# Side-chain replacements in a minibinder for ribosomal protein bS20

The target was small ribosomal subunit protein bS20.

Target sequence: MANHKSSLKRIRQEEKRRLHNRYYAKTMRNTVKKLRATTDKAEAVAMYPGVQKMLDKLAKTNIIHKNKAANLKSKLAAYISKLA

Starting minibinder: MSRRERRRILRRIMRLLDAAFDGFDRSDDKFIEVTAIFWELGIDYLAIRVRRITYRIDRIIRRIDSIKDEVAVLIDRV

Computed backbone of the complex, before any changes:
Amino acid sequence: MANHKSSLKRIRQEEKRRLHNRYYAKTMRNTVKKLRATTDKAEAVAMYPGVQKMLDKLAKTNIIHKNKAANLKSKLAAYISKLA
Amino acid sequence: MSRRERRRILRRIMRLLDAAFDGFDRSDDKFIEVTAIFWELGIDYLAIRVRRITYRIDRIIRRIDSIKDEVAVLIDRV
């Protein structure tokens, strides 16, 4: 029991990290959804570099798996290329 | 069943999975907030118990997301 408070501190630190990761994962989903709803090609092309940078950062920080980031980038690029 | 009709049905499935995902995600937000309030009040044992609920919901969310990824592949291949 001597380490109970240090165990609680670790649990609270893990929860803060988990909330941080959840916030950025939710922001990612909303940003991808917004790009997928964009039908103007010029606007979508303008948005894509920021989305790409965000996906790469989330993969580098292990918030999402690198395969998910790669798949999303590929599908979004294909979506944009098919816009009129 | 035509390829166009199959794709339309798969997209309907995707919309239902999106709705289910959003429901669990919103519930998880509430449990996370409850956990934070219990931490602030110093009621640590309840914060820990509610936190365990959020881990279970996170697993459900990840499984739904995995199924959505597979349905997206099916839509592309119809």

However plausible they look, the structures and binding effects described here were computed, not measured.

## 1. L46G

L46G, in the binder's second helix, left predicted affinity essentially unchanged, and the starting design remained the current lead. Neither leucine nor glycine made a persistent contact with the target. Binder T54 lost its backbone hydrogen bond to target R18, apparently at little cost.

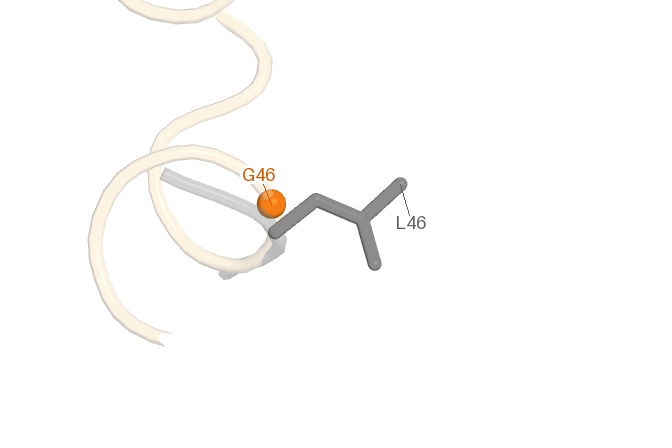
L46G, with the old side chain gray and the new residue orange; target residues, blue in other close-ups, are too distant to be drawn. In every panel, a dashed line is a polar contact in that particular model; the description keeps to bonds found in a majority of the models.

## 2. F21E

With F21E, in the first helix, predicted affinity increased sharply, and this variant became the current lead. The phenylalanine had rested against target R29, whereas the glutamate formed a salt bridge with it, probably a better use of the arginine's positive charge. Binder D18, D25 and D65 also gained packing against target K33, K26 and R29, respectively, while binder W39 left target I11 and the backbone hydrogen bond from T54 to target R18 disappeared.

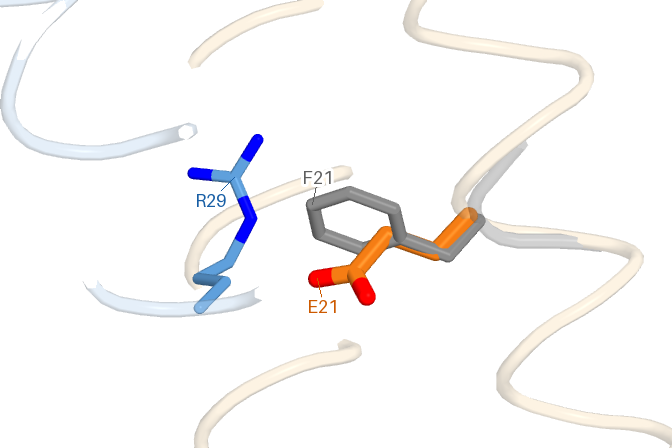
F21E beside target R29, with the old binder superimposed on the new pose.

## 3. K68L

Computed binding went down steeply with K68L in the binder's second helix. The lysine had only grazed target R36, and the leucine found no lasting partner. Farther along the helix, A72 came away from target R36 and D76 from target Y79, although binder D22 gained a salt bridge to target K33. The cost may therefore have come from unseating this end of the helix.

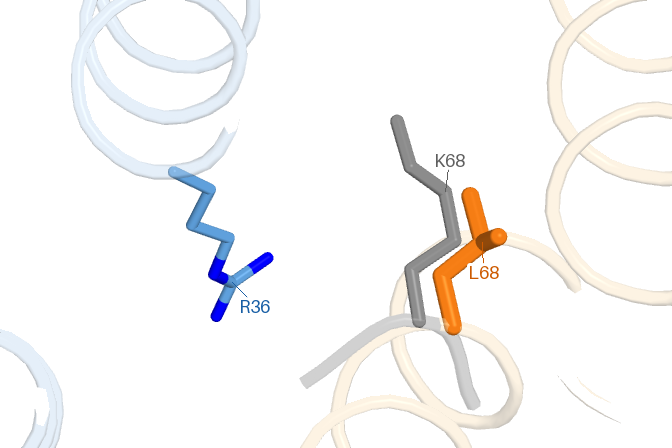
Binder replacement K68L, shown with target R36.

## 4. D44E/D58F/D69S

The second-helix combination D44E/D58F/D69S was computed to be strongly unfavorable. In the current lead, D44 lay against target L8 and paired with R12, D58 paired with target R18, and D69 with target R36 and K68. The variant could not be placed reliably, leaving its contacts unknown. Removing acids that faced a basic surface was a plausible cause, but no single replacement could be blamed.

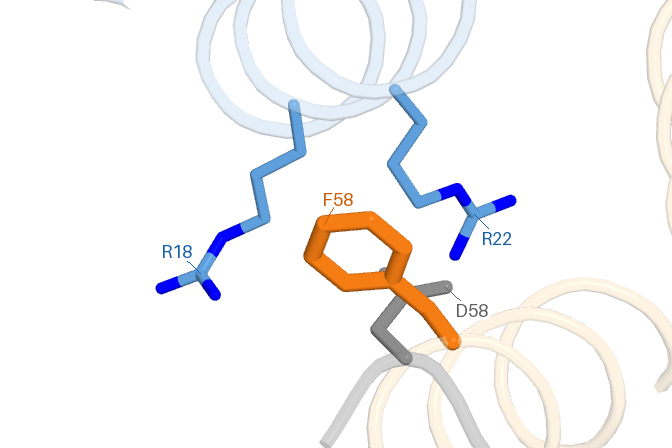
D58F, shown with target R18 and R22.

## 5. E21W

Predicted affinity decreased markedly with E21W. Tryptophan lay against target R29 but could not reproduce the glutamate's salt bridge. The surrounding network shifted too: binder D18 and D22 paired with R29, D25 stopped doing so, and D65 lost its contacts with target R29 and K68. As with the original phenylalanine, an aromatic ring seemed a poor substitute for a carboxylate.

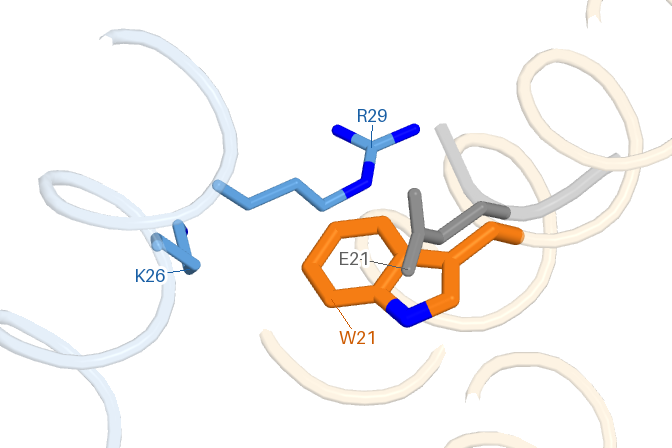
E21W, shown with target K26 and R29.

## 6. E21R

The charge reversal E21R sent computed binding far down. The arginine still touched target R29, but a salt bridge had given way to neighboring positive charges, making repulsion the likely explanation. Binder D65 and D69 also lost their respective salt bridges to target K68 and R36.

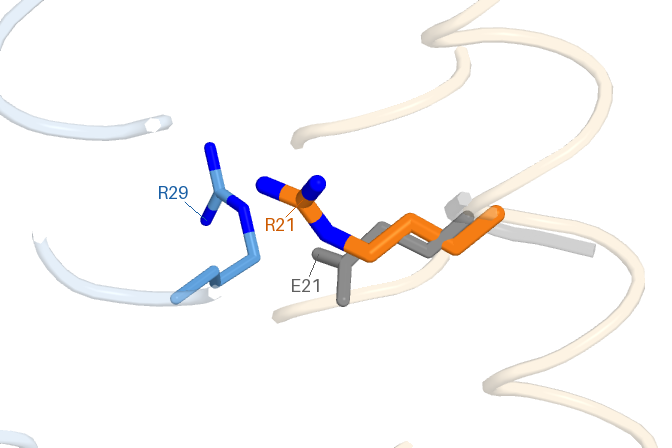
E21R beside target R29, with the old binder overlaid on the new pose.

## 7. D29G

D29G, in the first helix, produced a large decrease in predicted affinity. The aspartate had bridged target R22 and K26, and no dependable model of the complex emerged without it. Glycine removed the charge and may also have destabilized the helix; the two effects could not be separated.

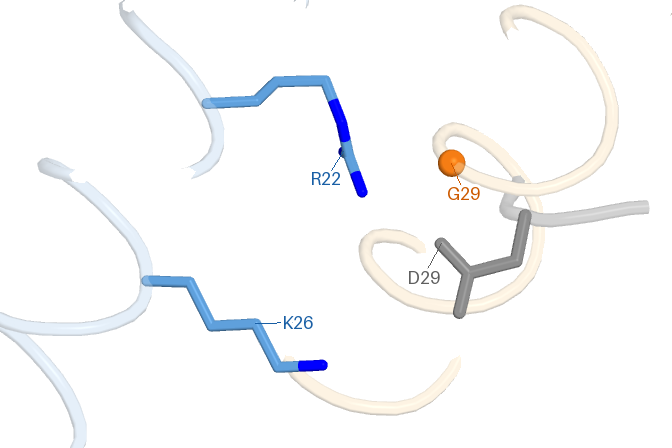
D29G, shown with target R22 and K26.

## 8. D25E

D25E was computed to be highly unfavorable. This first-helix aspartate had made a backbone hydrogen bond to target R22, formed salt bridges with R22 and R29, and leaned on K26. Glutamate kept the charge, so its extra methylene may have fitted poorly in this particular background. The variant's binding geometry was too uncertain to confirm that.

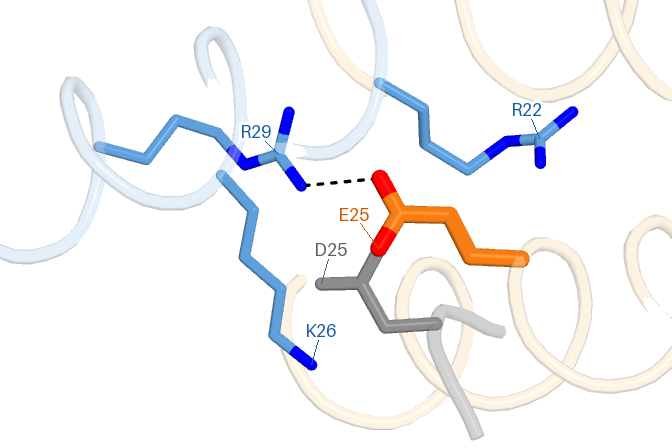
D25E, shown with target R22, K26 and R29.

## 9. D28E/D29E/I48V

For D28E/D29E/I48V, computed binding went down substantially. E28 kept the aspartate's contacts with target R22 and added a salt bridge to R18, while E29 still paired with target R22 and K26. In the second helix, the smaller V48 gave up isoleucine's light contact with target L8 and I11, and binder D44 lost its salt bridge to target R12. These mixed changes did not readily explain so large a drop.

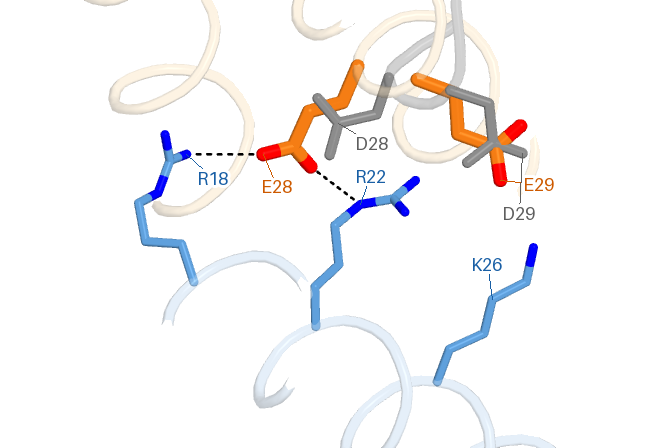
D28E and D29E, shown with target R18, R22 and K26.

## 10. D28E

On its own, D28E increased predicted affinity, and it joined F21E in the current lead. The glutamate preserved the packing and salt bridge with target R22 while also pairing with target R18, presumably thanks to its longer reach. The preceding variant's loss therefore seemed to stem from D29E, I48V or the way the replacements combined.

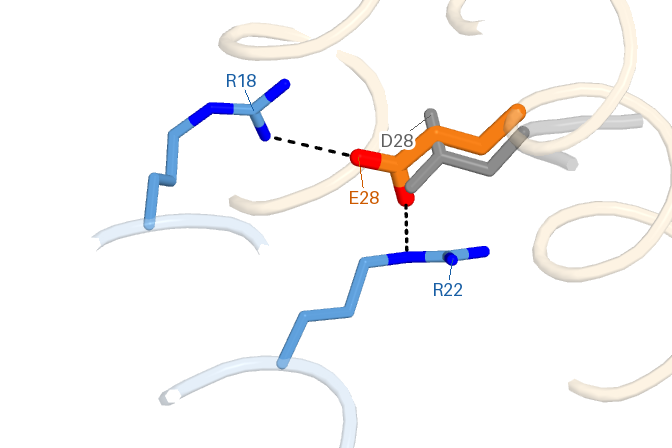
D28E, shown with target R18 and R22.

## 11. W39Q/R51I/T54R

Predicted affinity decreased greatly with W39Q/R51I/T54R. W39 had covered target I11, R12 and E15, whereas glutamine merely brushed R12. I51 still lay against target E15 but lacked the arginine's salt bridge to it and its packing against I11. R54 exchanged threonine's hydrogen bond to target R18 for a salt bridge to E15. Target R18 also lost its pairing with binder E28 and ended up near binder R62. Reduced packing and poorer electrostatics could both have contributed.

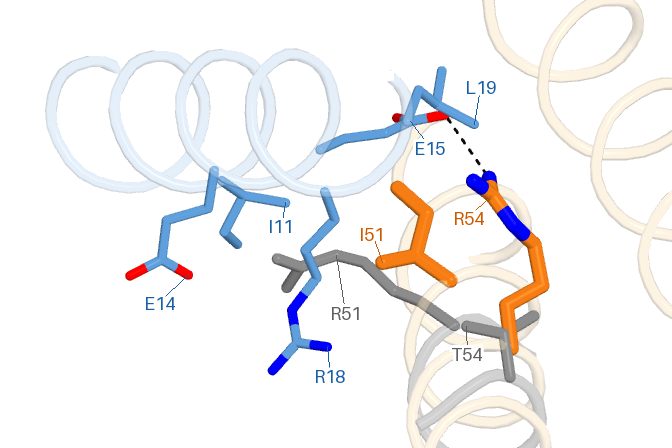
R51I and T54R, shown with target I11, E14, E15, R18 and L19.

## 12. D58E/S66D/D76N

D58E/S66D/D76N was computed to be favorable, and all three second-helix replacements entered the current lead. Position 58 switched its salt bridge from target R18 to R22 and packed there too. D66 paired with target K68, where serine had had no stable partner. N76 stayed against target Y79 and added a backbone hydrogen bond to K82. Binder D25 and E70 also gained salt bridges to target K26 and K75, respectively. Broader charge pairing probably helped, though no replacement was tested alone.

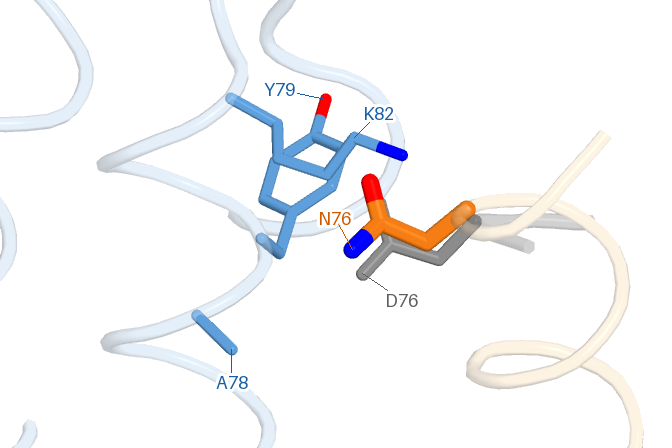
D76N, shown with target A78, Y79 and K82.

## 13. E21V/D25E/A72W

Computed binding held about level with E21V/D25E/A72W, so the current lead was kept. Valine only skimmed target R29, forfeiting the salt bridge. E25 retained the backbone hydrogen bond to target R22, the packing against K26 and the pairing with R29, but lost the salt bridges to R22 and K26. Binder E70 also parted from target K75. Where A72 had touched only target R36, tryptophan spread across R36, K75, L76 and Y79. That larger surface may have offset the losses, which could explain why D25E was tolerated here.

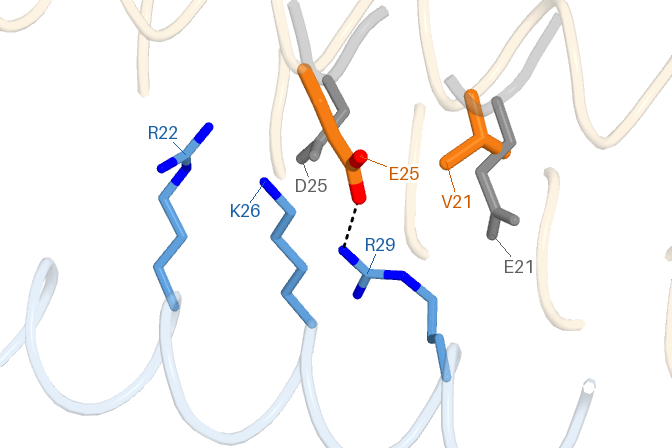
D25E and E21V, shown with target R22, K26 and R29.

## 14. E21R

Made in the updated lead, E21R again decreased predicted affinity sharply. Arginine once more sat against the like-charged target R29, and binder E58 lost its hold on target R22. New salt bridges from binder D22 to target K33 and from D29 to target K26 evidently did not compensate. The same result in two backgrounds strengthened the case for repulsion.

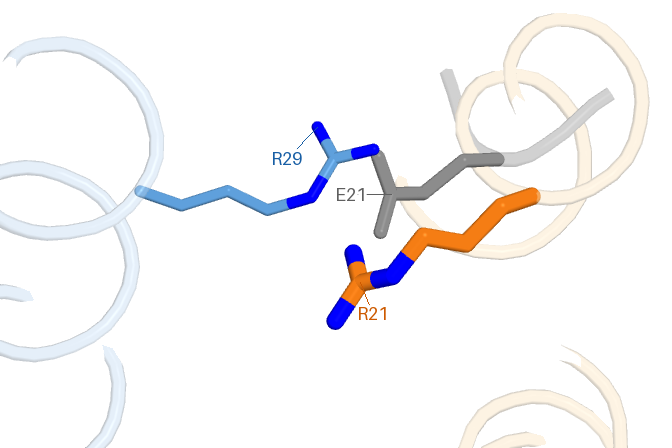
E21R, shown with target R29.

## 15. I48L

I48L made no appreciable difference to computed binding and was not carried forward. Leucine settled against target L8 and I11, which isoleucine had scarcely reached. This nonpolar patch appeared to accept either isomer, with no evident reward for the closer contact.

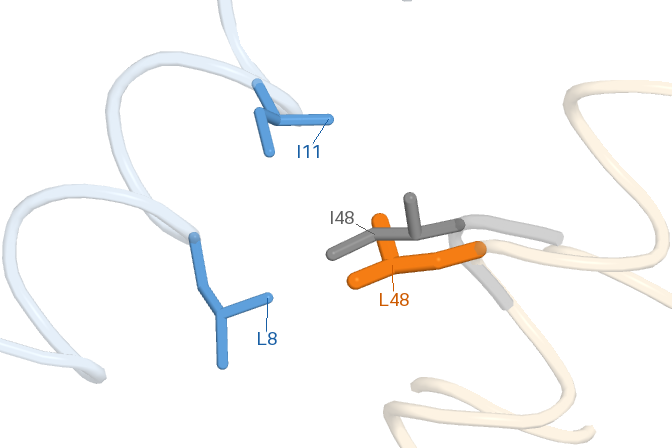
I48L, shown with target L8 and I11.

## 16. I61K

I61K, in the second helix, was computed to be very unfavorable. Isoleucine had made only glancing contact with target R29, while lysine brought a positive charge near target R22. Binder K68 also approached target R29, D25 lost its contacts with target K26, and D65 came off R29. The added charge probably disturbed the acidic network facing these arginines.

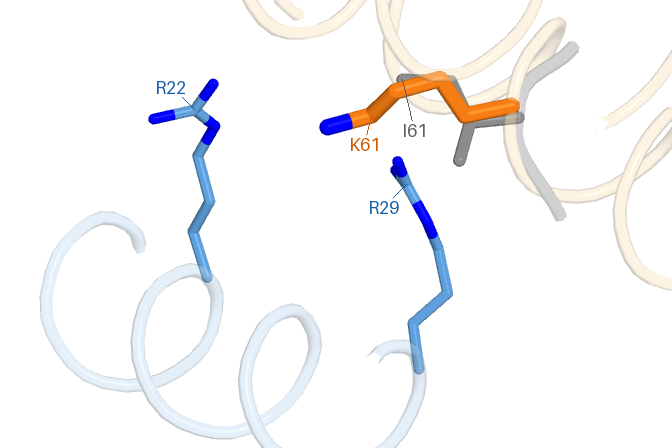
I61K, shown with target R22 and R29.

## What the predictions favor against bS20

The best design overall was variant 12, carrying F21E/D28E/D58E/S66D/D76N. Its predicted affinity was far above that of the start, and its interface was modelled with confidence.

Final sequence: MSRRERRRILRRIMRLLDAAEDGFDRSEDKFIEVTAIFWELGIDYLAIRVRRITYRIERIIRRIDDIKDEVAVLINRV

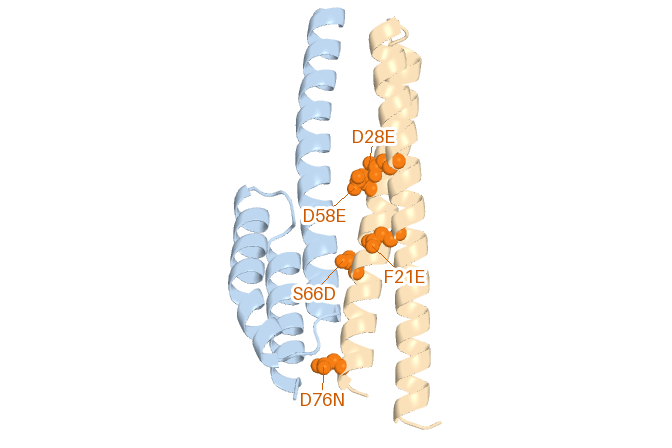
The whole final complex, with the target pale blue, the binder pale orange and side chains that differ from the start as orange spheres.

Above all, the predictions favored an acidic binder face opposite target R18, R22, K26 and R29. Glutamates at binder positions 21 and 28 had the clearest support, each being favorable as a single replacement. Aspartate was the safer choice at 25 and 29, so length appeared to matter alongside charge. Binder E58, D65, D66, D69 and E70 continued the pairing across target R22, R36, K68 and K75, although their individual contributions were not isolated.

At one end, the favored design kept binder W39, D44, R51 and T54 against the target stretch from L8 to R18, with isoleucine or leucine acceptable at 48. At the other, binder N76 met target Y79 and K82, and tryptophan at 72 remained an unproven option.

The predictions argued against aromatic residues at binder position 21, positive charge at 21 or 61, glycine at 29 and lengthening D25 alone. They did not favor removing basic residues indiscriminately: binder R51 had an acidic partner in target E15, and exchanging binder K68 for leucine was costly despite its slight direct contact.